# Reading an antibody interface on UPF0434 protein G3I18_36475

The surface this antibody covers on UPF0434 protein G3I18_36475 is a patchwork of loop, strand and helix. It offers exposed leucines, neighbouring arginines and a stretch rich in glutamate, so a binder meets greasy, positive and negative patches close together.

The target sequence: MKPDDPLLRILACPLDKGPLRLLAADDGEGEALYNPRLRRRYPVVDGIPQLLPSSGEQVPEEEHERLLARAAEAPGTAP

The binder is an antibody Fv, made of the variable domains of a heavy chain (HC) and a light chain (LC).

The starting design: VH: QVQLVQSGAEVKKPGASVKVSCKASGYTFTNFEIHWVRQAPGQGLEWMGYIDPKRGTINYNEKFKGKATMTSDTSASTAYMELSSLRSDDTAVYYCARRDKKISGKFYWGQGTTVTVSS VL: DIVMTQSPSTLSASVGDRVTITCKASQSVNLMLAWYQQKPGKAPKLLISDAIILQSGVPSRFSGSGSGTEFTLTISSLQPDDFATYFCQQRSRSPYTFGQGTKLEIK

The two are predicted to dock like this:
């Protein structure tokens, strides 16, 4: 999934309906979409976001800042 | 298949210590936290804390600091919890549990270790 | 610490009844609440995560609702296997506290 994909403006967390941030694949973790409000990440498999509520993973408190830093580093340009 | 097997029941006198083991199999031990939960007889569940074997970090429930010491041995895929200066109100079943990262996954619980403290 | 208060402490019901168990948090836990079932002598079993997400292998008669500070576990048609003790747990902020439990007994 590209960092500037127009779908990123449309995709929402299935639980709170808020925006998601793209996480590039890194450090043995696959590409994902992150909800920083609920600390939930949703996998992107073969470029396809897995946005069922049951597909999300709870991120521990101590991991939140690490993931947020990775998401803040992703280019977020939408032409 | 994920499995957590805990050490057997212990009967201790007040003032003694006990070390409960939790041997993990069926997954990469260092990739997941091990949580400890206790349940006194006829009582509810009480979260004691967790250890992250990969980072070596520990998050204690403040109530159990000084009472409980959590450690792990990554070469043995085993987490430990030591309880010191035992009192009769430390009598409980102690569970270890591994949290699955996925929502649809299961929490994988050990079978529990009964610690009885009596004179 | 976030205090989790369950009600009722004991609930008597008959097979086929619709039952509800509530859990109240002393401060917002967003959606980060789990429900567990425990039978005597056994470890707890996770039923529902994130307030609403039914775990695989859990019967569809179980459902969860709520957000923030108030949450409900519902069993739409009680079965004999459902007589157990139920706990909520918040996972928002450590220590990850449990409610005191609700014992569901046959009437």
């Amino acid at each position: 999934m590209k960092p500037d994909d127009p779908l990123l403006r449309i995709l929402a967390c299935p639980l709170d309906k808020g925006p998601l941030r793209l996480l590039a694949a890194d450090d043995g973790e696959g590409e994902a979409l992150y909800n920083p409000r609920l600390r939930r990440r949703y996998p992107v498999v073969d470029g396809i976001p897995q946005l069922l509520p049951s597909s999300g993973e709870q991120v521990p408190e101590e991991e939140h800042e690490r993931l947020l830093a990775r998401a803040a580093e992703a280019p977020g340009t939408a032409p | 298949q994920v499995q957590l097997v805990q050490s057997g029941a212990e009967v201790k006198k007040p003032g003694a210590s006990v070390k409960v083991s939790c041997k993990a199999s069926g997954y990469t031990f260092t990739n997941f936290e091990i949580h400890w939960v206790r349940q006194a007889p006829g009582q509810g569940l009480e979260w004691m804390g967790y250890i992250d074997p990969k980072r070596g970090t520990i998050n204690y429930n403040e109530k159990f600091k000084g009472k409980a010491t959590m450690t792990s041995d990554t070469s043995a895929s085993t987490a430990y919890m030591e309880l010191s200066s035992l009192r009769s109100d430390d009598t409980a079943v102690y569970y270890c549990a591994r949290r699955d990262k996925k929502i649809s996954g299961k929490f994988y619980w050990g079978q529990g270790t009964t610690v009885t403290v009596s004179s | 610490d976030i205090v989790m208060t369950q009600s009722p402490s004991t609930l008597s019901a008959s097979v086929g009844d619709r039952v509800t168990i509530t859990c109240k948090a002393s401060q917002s836990v967003n959606l980060m609440l789990a429900w567990y079932q425990q039978k005597p002598g056994k470890a707890p079993k996770l039923l529902i995560s994130d307030a609403i997400i039914l775990q695989s292998g859990v019967p569809s008669r179980f459902s969860g609702s709520g957000s923030g500070t108030e949450f409900t576990l519902t069993i739409s048609s009680l079965q004999p296997d459902d007589f157990a003790t139920y706990f909520c747990q918040q996972r928002s902020r450590s220590p990850y506290t449990f409610g005191q439990g609700t014992k569901l007994e046959i009437k």

All structures and outcomes here are computed predictions, and none comes from an experiment. Residues are numbered sequentially along each chain, without an antibody numbering scheme. Each trial is compared with the parent sequence, meaning the best design so far.

## 1. LC S92N

LC Ser92, in the binding loop CDR-L3, hydrogen-bonds through its backbone to target Arg39. Built from the parent sequence, the S92N variant is predicted to be the weaker binder.

It yields no reliable model of the complex. Asparagine has the same backbone groups, so its larger side chain may disturb how the loop sits. Serine stays.

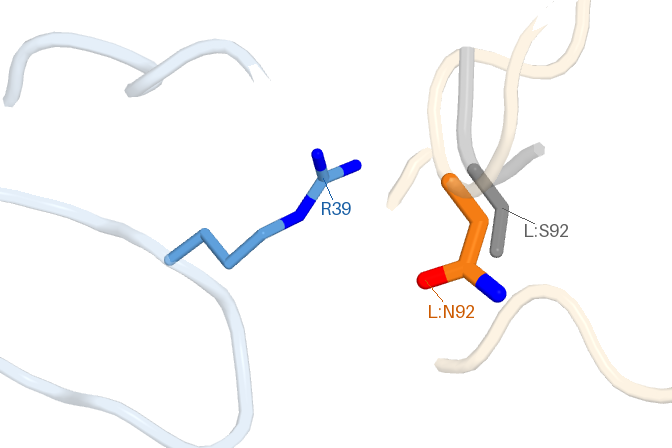
LC S92N beside target Arg39, with the old side chain in gray, the new one in orange and the target in blue. These views use one predicted model apiece and draw its polar contacts as dashes; the text counts only contacts that most of the models share.

## 2. LC M32R

LC Met32, in CDR-L1, rests against target Leu38. M32R is expected to lower affinity sharply.

The variant cannot be placed on the target with confidence. A plausible reason is that a hydrophobic contact gives way to a positive charge near target Arg37 and Arg39. The change is dropped.

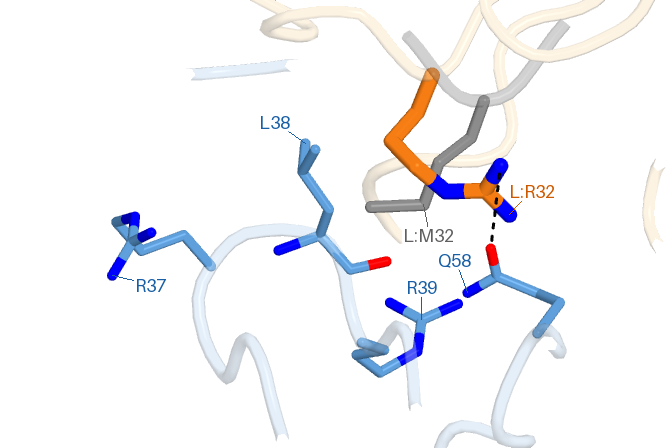
LC M32R with target Arg37, Leu38, Arg39 and Gln58.

## 3. HC I103H/LC M32R

HC Ile103, in CDR-H3, lies against target Arg40 and shares a backbone-to-backbone hydrogen bond with Gly56, while LC Met32 touches target Leu38. For predicted binding, I103H/M32R is highly detrimental.

No trustworthy pose emerges. Since M32R is very damaging alone, we learn only that histidine does not rescue it. Neither change is kept.

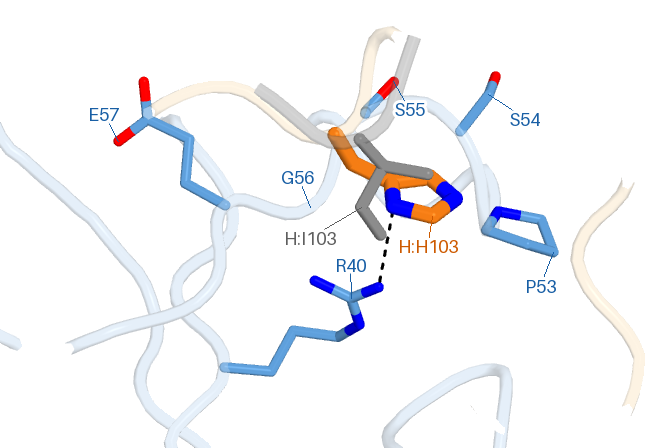
HC I103H with target Arg40 and the stretch from Pro53 to Glu57.

## 4. HC Y50R

HC Tyr50, in CDR-H2, leans on target Glu62 and hydrogen-bonds to it. Carrying Y50R, the antibody is predicted to bind about as well as the parent sequence.

Arginine forms a salt bridge with the same glutamate, apparently an even trade for the tyrosine's contacts. Tyrosine is retained.

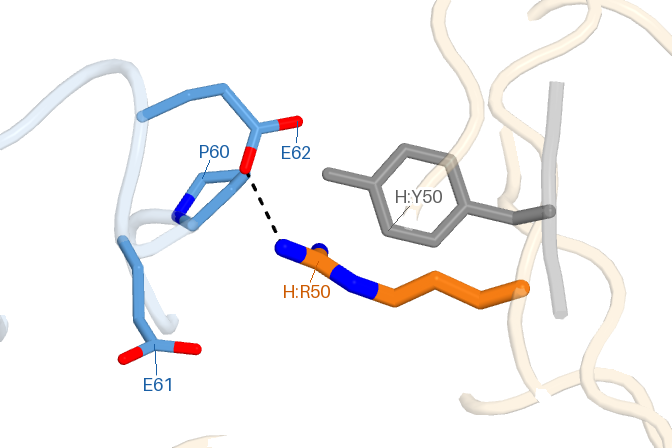
HC Y50R with target Pro60, Glu61 and Glu62.

## 5. HC E33H

HC Glu33, in CDR-H1, sits close to another negative charge, target Glu62. With E33H, affinity is expected to decrease.

Removing a like charge ought to help, so the known contacts do not explain this result, and there is no dependable structure of the variant to consult. Glutamate stays.

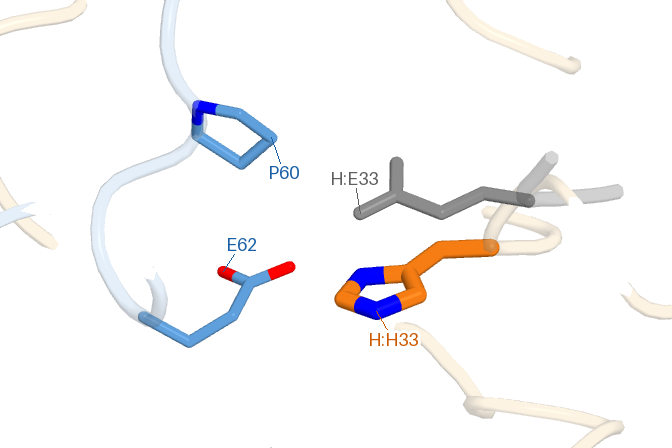
HC E33H near target Pro60 and Glu62.

## 6. LC I53M/Y96W

LC Ile53, in CDR-L2, contacts target Leu15 and Pro53, and LC Tyr96, in CDR-L3, hydrogen-bonds to target Glu61. Set against the parent sequence, the I53M/Y96W variant is modelled as much the weaker binder.

Its position on the target is uncertain. Tryptophan lacks tyrosine's hydroxyl and methionine is floppier than isoleucine, so either could be responsible. Both are discarded.

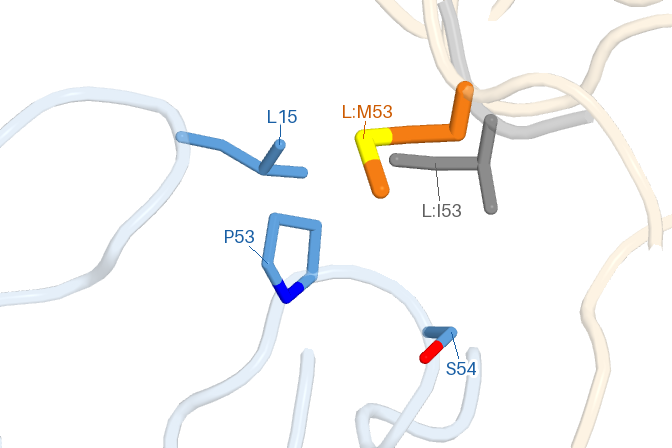
LC I53M, laid onto the parent's pose, with target Leu15, Pro53 and Ser54.

## 7. LC S92W/S94V

These CDR-L3 serines both hydrogen-bond through their backbones, LC Ser92 to target Arg39 and LC Ser94 to target Glu61. S92W/S94V is expected to lower affinity.

The complex is too uncertain to read contacts from. As in trial 1, added bulk may keep the loop's backbone from approaching the target, though the two changes cannot be separated. The serines remain.

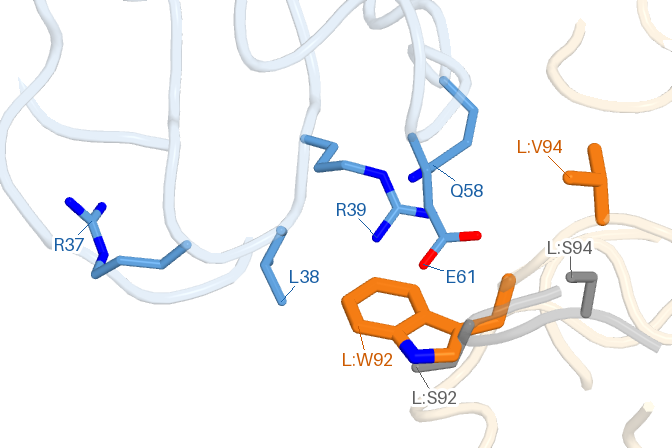
LC S92W/S94V with target Arg37, Leu38, Arg39, Gln58 and Glu61.

## 8. LC R93A

Between those serines, LC Arg93 only grazes target Glu61. For computed binding, R93A is roughly neutral.

Alanine makes equally little contact, which suggests that the long side chain contributes little. Elsewhere, HC Arg99 meets target Pro60 and HC Ser104 touches and hydrogen-bonds to target Gln58, with no net benefit. The parent sequence stands.

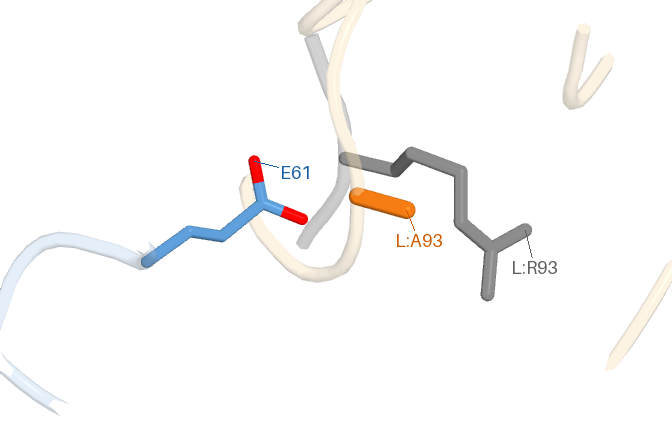
LC R93A beside target Glu61.

## 9. HC E33K/LC R93H

HC Glu33 lies near target Glu62, and LC Arg93 brushes target Glu61. Carrying E33K/R93H, the antibody is predicted to be a far weaker binder than the parent sequence.

Lysine might have paired with the target's glutamate, but no credible pose appears. Because LC position 93 tolerates alanine and HC position 33 fares badly with histidine, suspicion falls on E33K. Perhaps HC Glu33 supports the antibody's own loops. Neither change is carried forward.

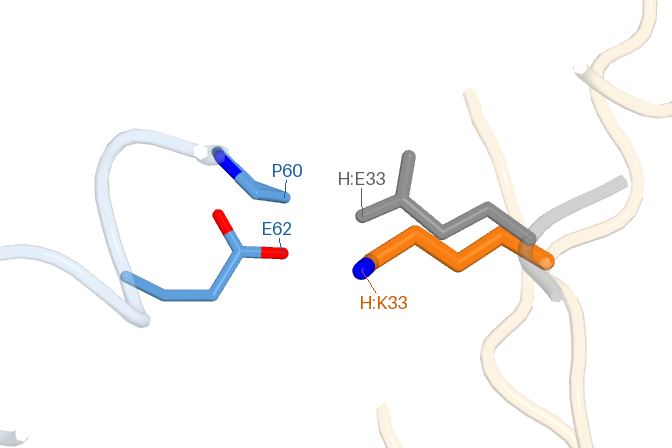
HC E33K, laid onto the parent's pose, near target Pro60 and Glu62.

## 10. LC S94Y

LC Ser94, whose backbone bonds to target Glu61, now changes alone. With S94Y, predicted affinity decreases.

The new contacts cannot be read reliably, but an aromatic ring may be too large where CDR-L3 runs so close to the target. Serine is kept.

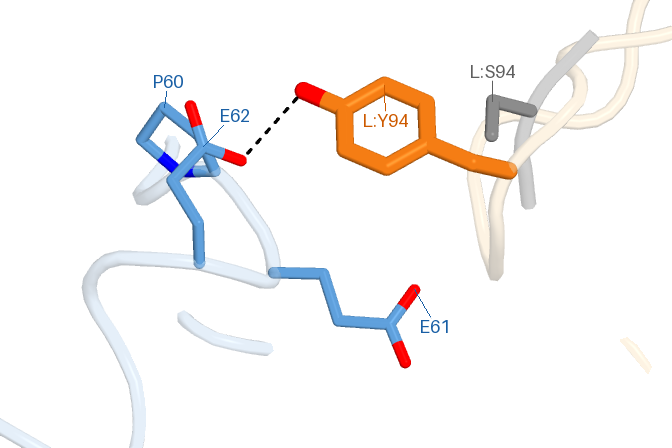
LC S94Y with target Pro60, Glu61 and Glu62.

## 11. HC I103L/LC R91D

HC Ile103 contacts target Arg40 and Gly56, and LC Arg91, in CDR-L3, makes a backbone hydrogen bond to target Arg39. Built from the parent sequence, the I103L/R91D variant is predicted to be the stronger binder.

HC Leu103 settles against target Ser54 instead. LC Asp91 keeps the backbone bond and adds a hydrogen bond to target Gln58. HC Arg99 also bonds to Gln58, and LC Ser94 gains a bond to target Glu61. Some packing is lost: HC Tyr50 on target Glu62, LC Ile52 on target Leu15, and LC Ile53 on target Pro53.

A negative residue plausibly suits the target's arginines better than a positive one, although neither change is tested alone. This variant becomes the parent sequence.

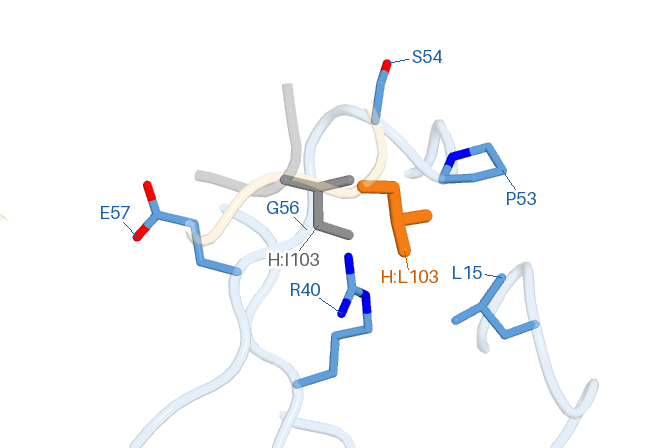
HC I103L with target Leu15, Arg40, Pro53, Ser54, Gly56 and Glu57.

## 12. HC R99F/L103I

In CDR-H3, HC Arg99 hydrogen-bonds to target Gln58, and HC Leu103 touches target Ser54. R99F/L103I, which returns position 103 to isoleucine, is expected to raise affinity.

HC Phe99 only skims target Gln58, while HC Ile103 now nestles against target Leu15 and Pro53. The gain could reflect this hydrophobic packing, the removal of a positive charge, or both. Both changes enter the parent sequence.

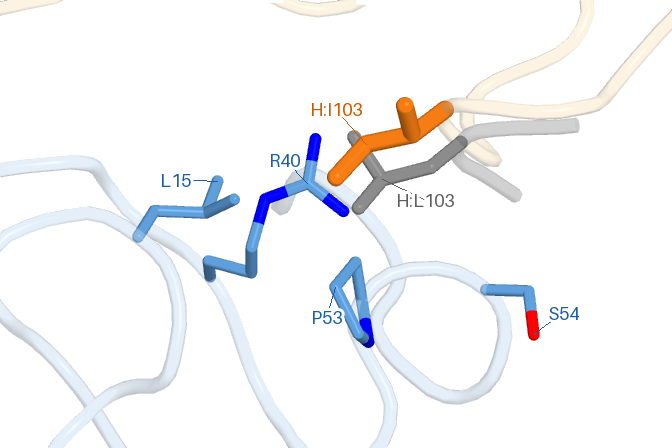
HC L103I with target Leu15, Arg40, Pro53 and Ser54.

## 13. HC K106L

HC Lys106, further along CDR-H3, has no lasting contact with the target. For predicted binding, K106L is highly beneficial.

Leucine makes no steady contact either, but the rest of the loop gains hydrogen bonds to target Arg40, from HC Ser104 and the backbones of HC Lys101 and Lys102. The effect seems indirect: leucine may favor a loop shape that fits around this arginine. K106L joins the parent sequence.

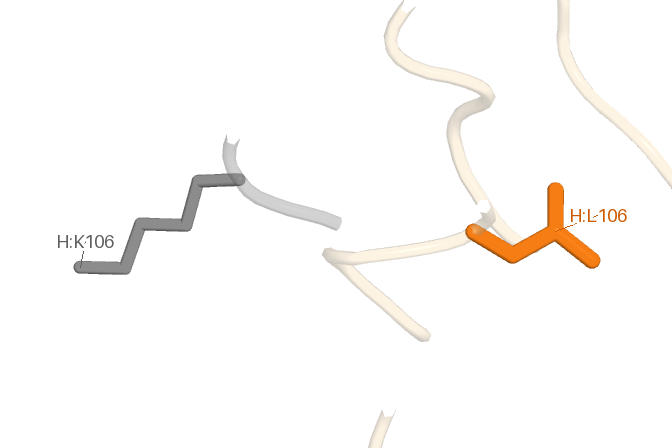
HC K106L, with the previous binder laid onto the new pose and no target residue close enough to draw.

## 14. LC L31I

LC Leu31, in CDR-L1, fits against target Leu15, Asp16 and Leu38. Carrying L31I, the antibody is predicted to bind more weakly than the parent sequence.

Isoleucine reaches both leucines but misses Asp16. LC Asn30 trades its hydrogen bond to the backbone of target Arg37 for contact with Leu38, and LC Asp50 and Ile53 lose touch with target Leu15. Branching closer to the backbone probably shifts the fit of this whole patch. Leucine stays.

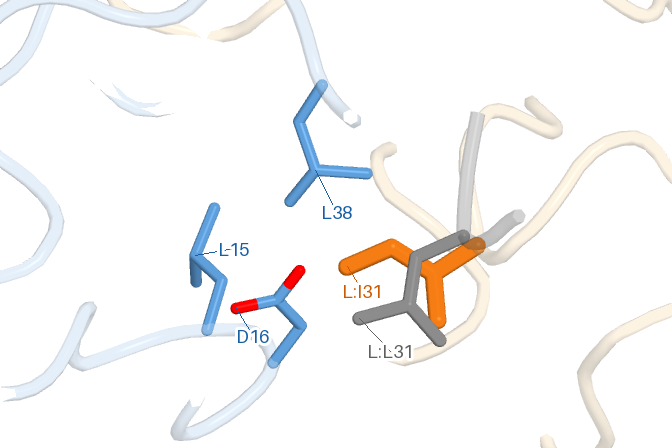
LC L31I with target Leu15, Asp16 and Leu38.

## 15. LC D50Y/S94H

LC Asp50, in CDR-L2, touches target Leu15 and forms a salt bridge with Arg40, while the backbone of LC Ser94 bonds to target Glu61. With D50Y/S94H, affinity is expected to fall.

LC Tyr50 lies against target Leu15, Leu38 and Arg40 and hydrogen-bonds to Arg40 and Gln58. LC His94 keeps the backbone bond and presses on target Glu61, as LC Tyr96 loses its packing there. HC Asn59 gains a hydrogen bond to target Glu62.

A busier interface need not be a better one. The lost salt bridge may outweigh the additions, or position 94 may again be crowded. Both changes are dropped.

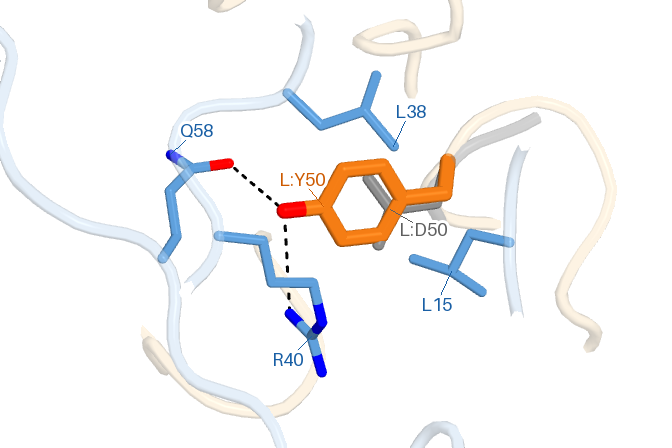
LC D50Y with target Leu15, Leu38, Arg40 and Gln58.

## 16. HC K101L/LC N30L

HC Lys101, in CDR-H3, lies along target Glu57 and makes backbone hydrogen bonds with Arg40 and Gln58. LC Asn30, in CDR-L1, bonds to the backbone of target Arg37. Compared with the parent sequence, the K101L/N30L variant is computed to be by far the weaker binder.

No convincing complex results. Leucine can neither reproduce asparagine's side-chain hydrogen bond nor complement a glutamate as lysine can, and either loss might matter. The parent sequence is unchanged.

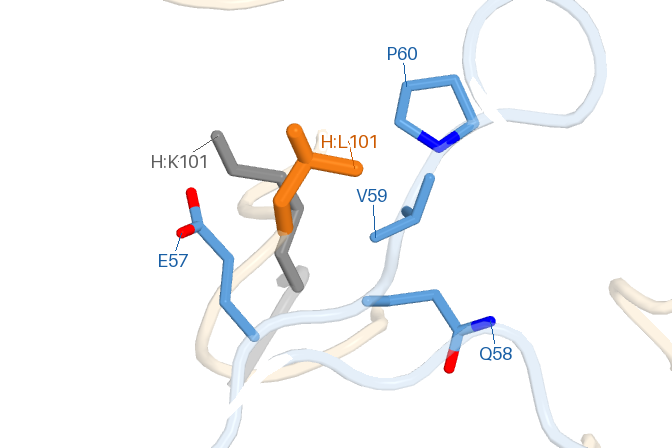
HC K101L with target Glu57, Gln58, Val59 and Pro60.

## The best design

The best design overall comes from trial 13 and differs from the start by HC R99F/K106L and LC R91D. It is predicted to bind far better than the starting design, and its interface is modelled with confidence.

Its sequence: VH: QVQLVQSGAEVKKPGASVKVSCKASGYTFTNFEIHWVRQAPGQGLEWMGYIDPKRGTINYNEKFKGKATMTSDTSASTAYMELSSLRSDDTAVYYCARFDKKISGLFYWGQGTTVTVSS VL: DIVMTQSPSTLSASVGDRVTITCKASQSVNLMLAWYQQKPGKAPKLLISDAIILQSGVPSRFSGSGSGTEFTLTISSLQPDDFATYFCQQDSRSPYTFGQGTKLEIK

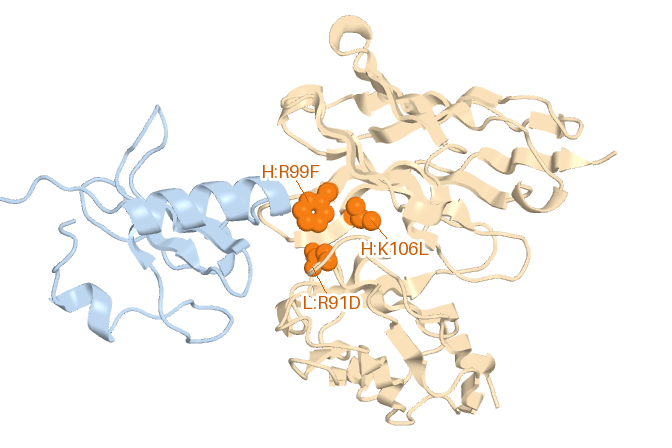
The whole final complex, with the target in pale blue, the binder in pale orange and the side chains that differ from the start as orange spheres.

## What this target wants

Over target Leu15 and Leu38, the predictions favor a closely fitted hydrophobic surface, supplied by LC Leu31, Met32 and Ile53. Shape matters enough that isoleucine is a poorer choice at LC 31, and arginine at LC 32 is especially costly. At the edge of this patch, LC Asn30 offers a polar side chain to the backbone of target Arg37.

Around target Arg39, Arg40 and Gln58, the favored design uses acidic side chains and backbone hydrogen bonds. LC Asp50 pairs with Arg40, LC Asp91 bonds to Gln58, and the backbones of CDR-L3 and CDR-H3 engage the arginines. CDR-H3 does best with hydrophobic Phe99, Ile103 and Leu106, the last apparently acting through loop shape.

The target's glutamates are met by basic and polar residues: HC Lys101 and Lys102 at Glu57, LC Tyr96 at Glu61, and HC Arg55 at Glu63. Charge matching alone is an unreliable guide, however, since HC Glu33 fares better than the variants that replace it despite lying near target Glu62.

HC 50 and LC 93 each tolerate a substitution. The predictions argue against enlarging the serines at LC 92 and 94, and against variants that give up a salt bridge or side-chain hydrogen bond at LC 30, 50 or 96, though those three positions are changed only alongside others.